The target is an FeS cluster biogenesis domain-containing protein from Paucilactobacillus suebicus.

Target sequence: MVKMKLTVSKEAAKYIENHLNHPNQKLLLSYDDGVGPFSKVGVCSLDTAFQIIAVSKELPTPDYDAKLESNIGEFEYKAYSKAYLGENLRLDLNEKYKTLSLSSEEETLDSSIVLLDLTGNTEEFV

Starting nanobody, numbered sequentially like the target: QVQLQESGGGLVQAGGSLRLSCAASAAISDLGYIGWYRQAPGKERAAAAAAVGNRAYTAADSVKGRFTISRDNAKNTVYLQMNSLKPEDTAVYYCAALLSSDGGRLYWGQGTQVTVSS

Modelled complex:
Amino acid sequence: MVKMKLTVSKEAAKYIENHLNHPNQKLLLSYDDGVGPFSKVGVCSLDTAFQIIAVSKELPTPDYDAKLESNIGEFEYKAYSKAYLGENLRLDLNEKYKTLSLSSEEETLDSSIVLLDLTGNTEEFV
Amino acid sequence: QVQLQESGGGLVQAGGSLRLSCAASAAISDLGYIGWYRQAPGKERAAAAAAVGNRAYTAADSVKGRFTISRDNAKNTVYLQMNSLKPEDTAVYYCAALLSSDGGRLYWGQGTQVTVSS
Repeated sequence: MVKMKLTVSKEAAKYIENHLNHPNQKLLLSYDDGVGPFSKVGVCSLDTAFQIIAVSKELPTPDYDAKLESNIGEFEYKAYSKAYLGENLRLDLNEKYKTLSLSSEEETLDSSIVLLDLTGNTEEFV
Repeated sequence: QVQLQESGGGLVQAGGSLRLSCAASAAISDLGYIGWYRQAPGKERAAAAAAVGNRAYTAADSVKGRFTISRDNAKNTVYLQMNSLKPEDTAVYYCAALLSSDGGRLYWGQGTQVTVSS
């Protein structure tokens, strides 16, 4: 059985680390379908947007019941969203626009992924 | 611009209850995520409970079964119901929210003190 993998480009990894860097964080690759405490209310399933969310390791995330390995660490994700992801995933940074894109081998899945820091970090974002 | 203001804190005996309120300056139907965080003396601010809309929430194991989030959209207010309070729950409690139009930026209230005496 082929394990899902996520490859994060050097530029995307640095961008993520600059925005999500709490030592006690865990990372979610979140299919934003209105399910769970971190998805938008009323989002249509035809809007296949993904987010990267940092939460405290101690906060239970039962909706994120699968794990995805990457070169920058583990992400939790909603197991049923595998149907929309594929097995070999990439995160890349468009350096001109500072946007993260998620892609599979065959297609772009989301061209502008949002980063959310929900760890309670009090440092101000810029 | 969204402002959040917590209220309802105070002194309570162990085993008692409090309800915290978080009044928002904009419609809370436009808020994607709302979290209640707390900061005890000498500790980092940490999530106690979090929710999106009326659909789902999560709570830290230390407060699970004792704290509940609810909303009143007509009053633009979110509540944290805190039951079976323990001295360990003594902290400043903060409401934080995401505005769906702002992406990844939390808006923070000023905090309300909760003190639980033994």

All structures and binding effects here are computed, not measured, and may be mistaken.

## Variant 1: A59R/L98Y

In the starting design, our first parent, A59 in CDR2 grazes target L59 and P60, while L98 in CDR3 rests against target L116. The pair is predicted to diminish binding sharply, and the variant cannot be placed reliably. Both substitutions bring bulk and polarity toward hydrophobic surface, so either could be responsible.

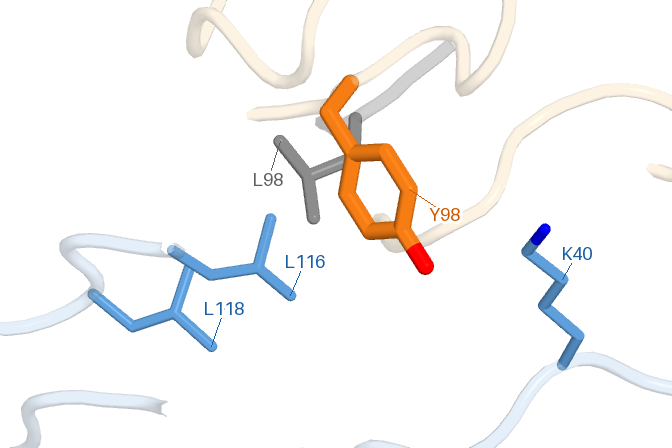
L98Y overlaid on the parent's pose near target K40, L116 and L118, with the old side chain gray, the new one orange and target residues blue. Only one of the repeated predictions is pictured each time, with dashes for its possible hydrogen bonds; the text counts only contacts that most of the models share.

## Variant 2: T58N/G103S

T58 in CDR2 lies against target P37 and L59 and hydrogen-bonds to the backbone of target P60. G103 in CDR3 skims target V114 and L116. Predicted affinity is far lower, with no dependable pose. Asparagine lacks threonine's methyl group and serine restricts a flexible backbone, but their effects cannot be separated.

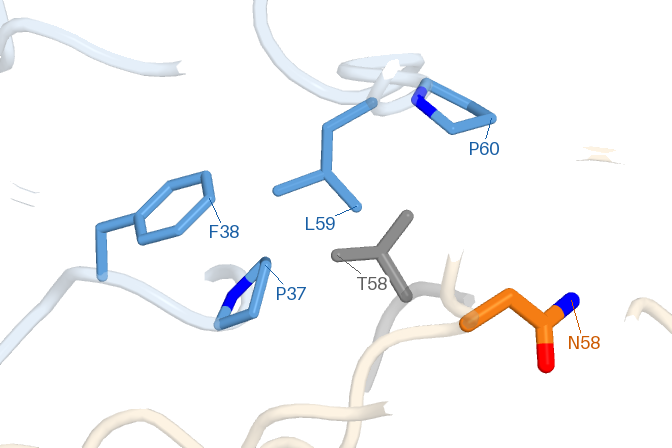
T58N overlaid on the parent's pose near target P37, F38, L59 and P60.

## Variant 3: A56V/R105T

A56 in CDR2 sits against target G36, and R105 in CDR3 forms a salt bridge with target E124. The substitutions are expected to hurt badly. No clear pose emerges; threonine cannot replace the salt bridge, and valine may crowd the target backbone.

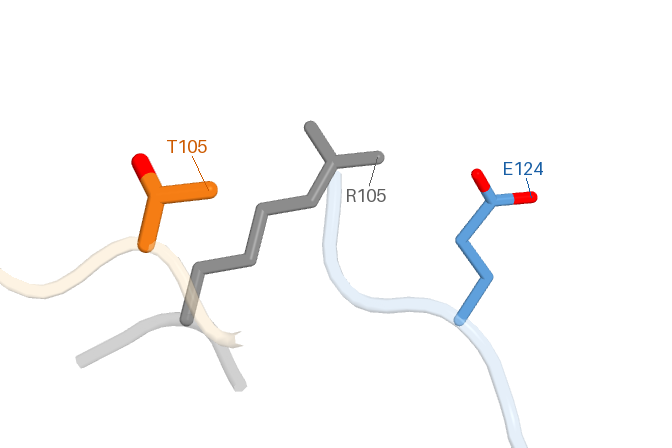
R105T overlaid on the parent's pose near target E124.

## Variant 4: Y33I/G103L

Y33 in CDR1 leans on target F38 and L118, while G103 lies at the edge of target V114 and L116. This combination is predicted to be highly damaging, leaving the pose uncertain. Isoleucine is hydrophobic but may not cover the surface that a ring does, and leucine at 103 could also contribute.

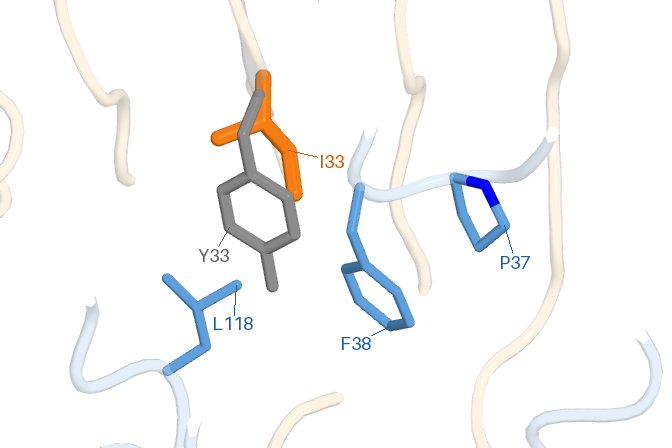
Y33I overlaid on the parent's pose near target P37, F38 and L118.

## Variant 5: L98T/G104H

Both positions are in CDR3: L98 contacts target L116, and G104 brushes target V114 through D117 and F125. The predicted loss of binding is large, and no convincing complex forms. Threonine offers less hydrophobic surface than leucine, while histidine may need room that glycine does not.

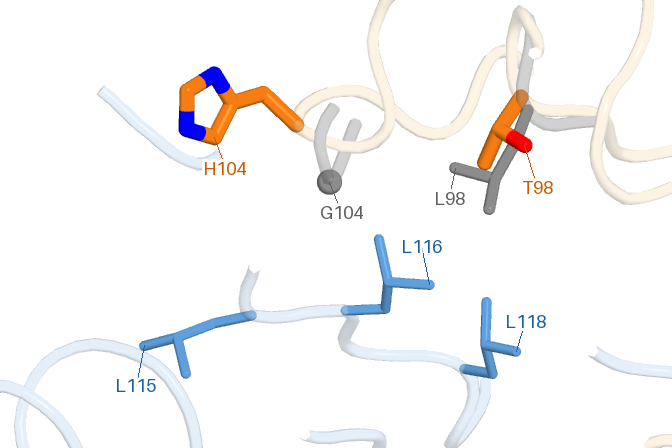
G104H and L98T overlaid on the parent's pose near target L115, L116 and L118.

## Variant 6: Y33T/G53N

Y33 covers target F38 and L118, whereas G53 in CDR2 has no lasting target contact. The variant is predicted to be strongly deleterious, and its placement is unresolved. Losing the ring is again a plausible cause, though asparagine could alter the shape of CDR2.

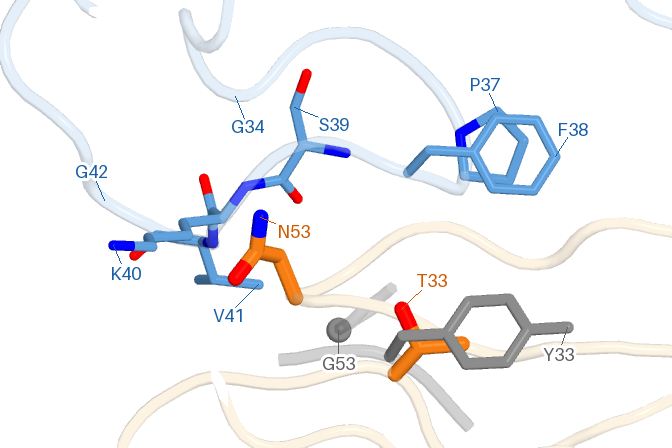
Y33T and G53N overlaid on the parent's pose near the target stretch from P37 to G42.

## Variant 7: Y57S/L98F

Y57 in CDR2 only grazes target P37, and L98 meets target L116. Together the substitutions are predicted to be neutral, so the parent stays.

S57 and F98 keep those contacts, but the pose shifts. Binder A48, N54 and W108 gain target L59, V41 and F125, respectively. Binder E44 loses its hydrogen bond to target H22, and binder V52 leaves target P37 and F38. Position 98 can apparently hold a ring, so size alone is unlikely to explain variant 1.

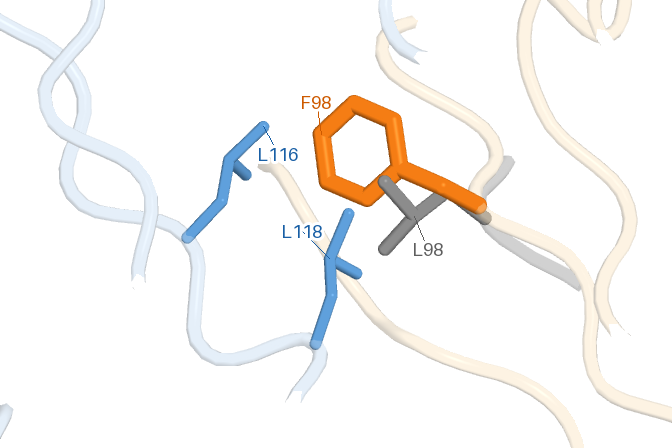
L98F beside target L116 and L118.

## Variant 8: G53F/G103V

G53 has no persistent partner, and G103 lightly contacts target V114 and L116. These larger side chains are predicted to be tolerated, with no gain, and are not kept.

F53 brushes target V41 and V103 settles against target V114, while framework R45 loses target T122. The changes may offset each other. Neither glycine seems indispensable, which shifts suspicion toward Y33 in variants 4 and 6.

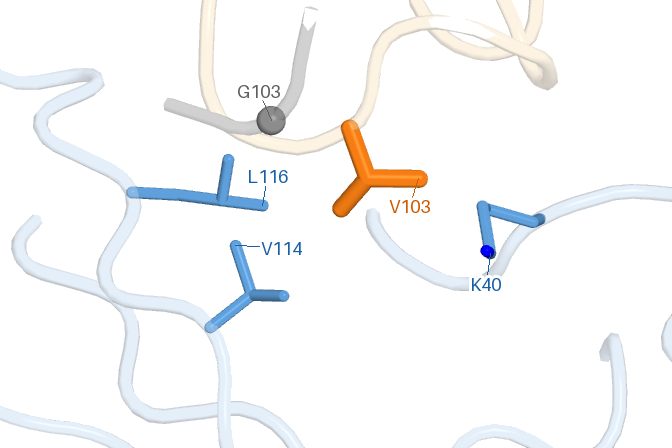
G103V beside target K40, V114 and L116.

## Variant 9: A50D/R55G

In CDR2, A50 skims target P37 and R55 skims target V41. The pair is expected to hurt severely, and no trustworthy pose is found. Such light contacts explain little, though aspartate may be costly to bury beside proline, and glycine may loosen the loop.

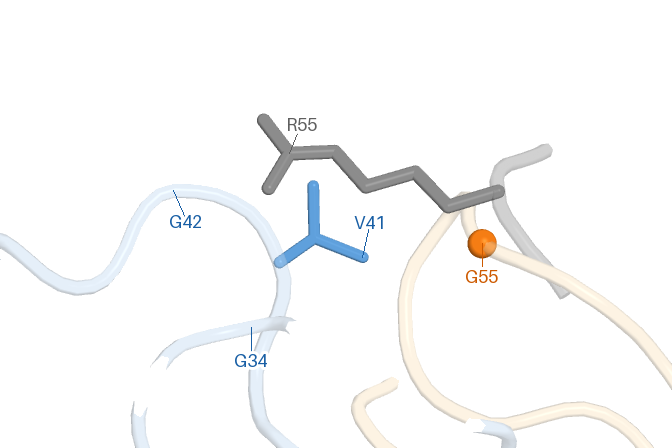
R55G overlaid on the parent's pose near target G34, V41 and G42.

## Variant 10: I34V/V52Y

I34 in CDR1 makes no regular target contact, while V52 in CDR2 lies along target P37, F38, S39 and K40. The substitutions are predicted to boost binding, and this variant becomes the parent.

Y52 retains target P37 and F38, trades target S39 and K40 for L59, and hydrogen-bonds to the backbone of target P60. Binder A59 now rests on target L59, although framework D61 approaches the like-charged target E58 and binder R45 loses target T122. V34 remains out of contact. Tyrosine is the likelier contributor, since its ring can bridge two hydrophobic target segments while its hydroxyl finds a polar partner.

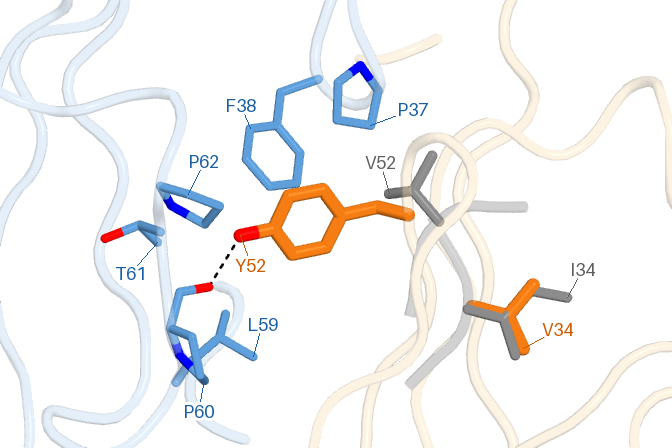
V52Y and I34V, with the old binder overlaid on the new pose, near target P37, F38, L59 and P60.

## Variant 11: G104Y/L106K

In the new parent's CDR3, G104 grazes target K40 and L116, and L106 lies against target L118. Predicted affinity falls steeply, and the pose becomes unreliable. Lysine brings charge to a hydrophobic contact, while tyrosine, like histidine earlier, may overfill position 104.

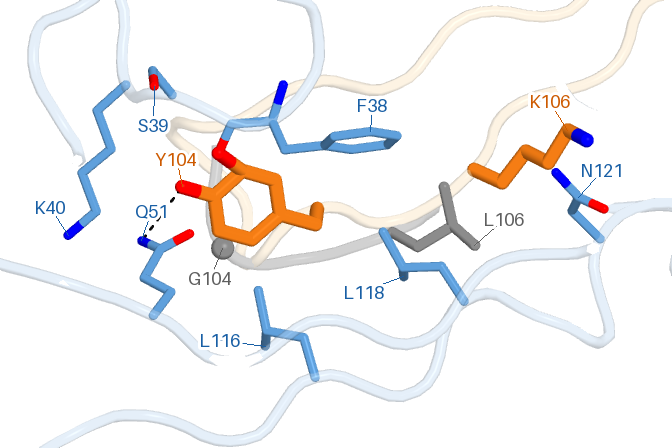
G104Y and L106K near target F38, K40, L116 and L118.

## Variant 12: I28V/L99R

Neither I28 in CDR1 nor L99 in CDR3 holds a stable contact with the target. The pair is predicted to be beneficial, and both substitutions pass into the parent.

The new residues also stay clear of the target, while binder D61 gains a backbone hydrogen bond with target E58. The contacts do not explain how the gain arises; an indirect effect on loop shape or overall charge is possible.

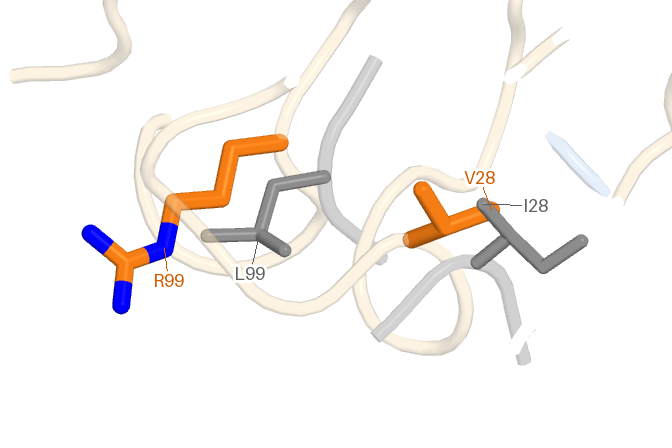
I28V and L99R, with no target residue close enough to be drawn.

## Variant 13: Y33R/L106F

Y33 contacts target F38 and L118, and L106 also meets target L118. Replacing them is predicted to be very damaging, with no well-defined pose. Arginine puts charge into a hydrophobic patch, and phenylalanine may fit it less well than leucine. Every Y33 replacement has fared poorly, though always alongside another substitution.

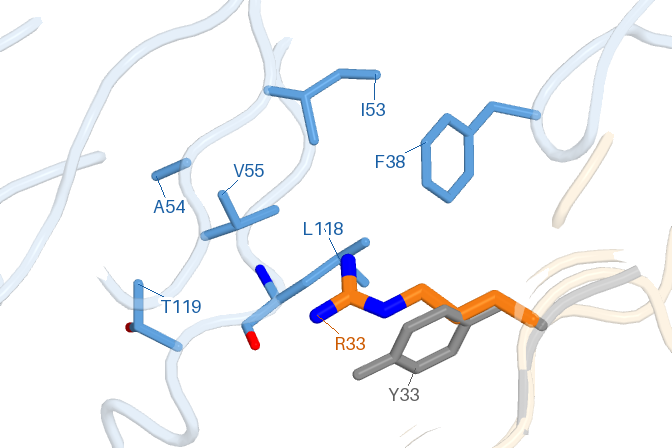
Y33R overlaid on the parent's pose near target F38, L118 and T119.

## Variant 14: Y52V/S100N

Y52 spans target P37, F38 and L59 and hydrogen-bonds to the backbone of target P60. S100 in CDR3 brushes target S39, K40 and V41. Predicted affinity is much lower.

V52 contacts only target P37 and V41, and N100 grazes target K40. In the framework, Y37 loses target T119, and R45 loses its hydrogen bonds to target H22 and G120. Tyrosine may therefore help seat the whole nanobody, although S100N could share the blame.

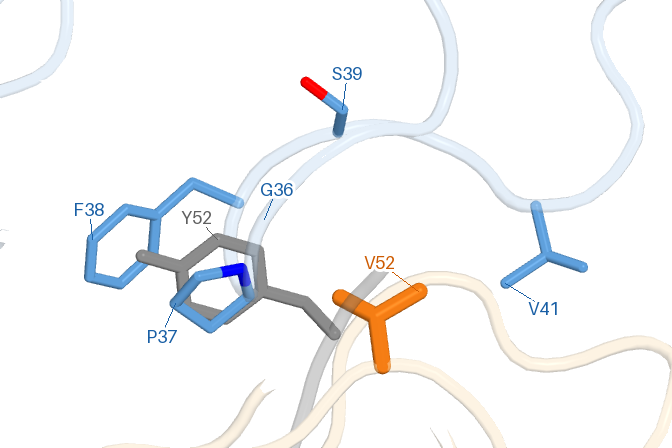
Y52V, with the old binder overlaid on the new pose, near target P37, F38 and V41.

## Variant 15: Y52I/G103S

Y52 links target P37 and F38 with L59 and P60, while G103 now just reaches target K40. These substitutions are predicted to diminish binding greatly.

The pose shifts: I52 lies on target P37, F38 and S39, and S103 skims target V114 and L116. Binder A56 and T58 recover their original contacts with target G36, L59 and P60, but the same framework contacts disappear as in variant 14. Isoleucine, like valine, seems too short to bridge the target segments and has no hydroxyl. G103S, also present in variant 2, may add to the loss.

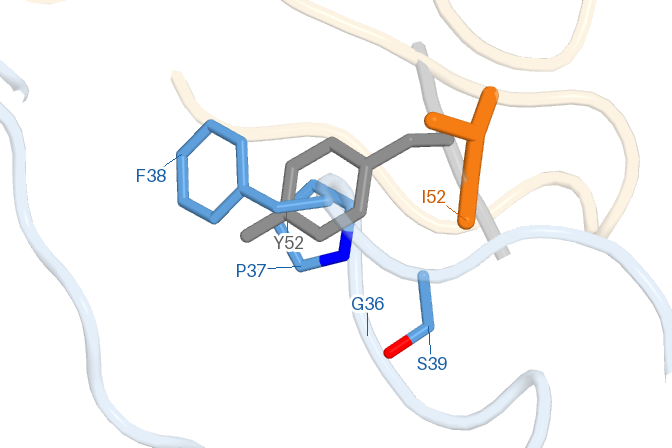
Y52I, with the old binder overlaid on the new pose, near target P37, F38 and S39.

## What the target asks of a binder

The best design is variant 12, carrying I28V/I34V/V52Y/L99R. Its predicted affinity is far higher than the starting design's, with moderate confidence in the modelled interface.

Final sequence: QVQLQESGGGLVQAGGSLRLSCAASAAVSDLGYVGWYRQAPGKERAAAAAAYGNRAYTAADSVKGRFTISRDNAKNTVYLQMNSLKPEDTAVYYCAALRSSDGGRLYWGQGTQVTVSS

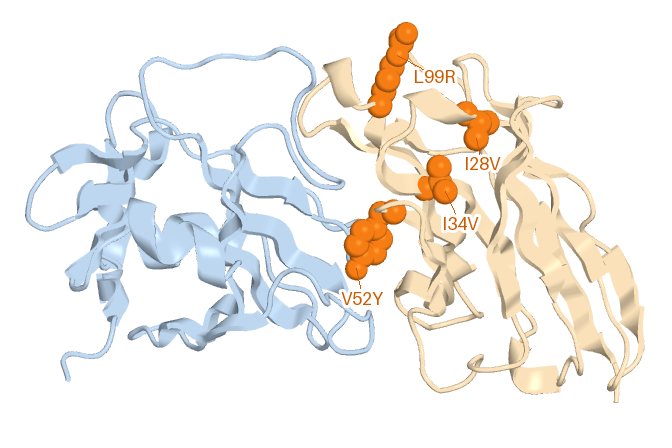
The final complex, with the target pale blue, the binder pale orange and side chains that differ from the start as orange spheres.

The predictions favor covering two neighboring hydrophobic areas. At target P37, F38, L59 and P60, they favor tyrosine at binder position 52, offering both reach and a hydrogen bond, with binder Y57 and A59 also contacting target L59. At target F38, L116 and L118, they favor the binder's aromatic Y33 and nonpolar L98 and L106, with phenylalanine apparently tolerated at 98.

The framework contributes too. Binder Y37 and R45 hydrogen-bond to the target backbone at L118 and G120, and binder W108 rests against target G120.

Since substitutions came in pairs, individual cautions remain inferences. The predictions argue against short branched side chains at binder position 52, losing the ring at 33, polar or charged residues at 98 and 106, and bulk at 104.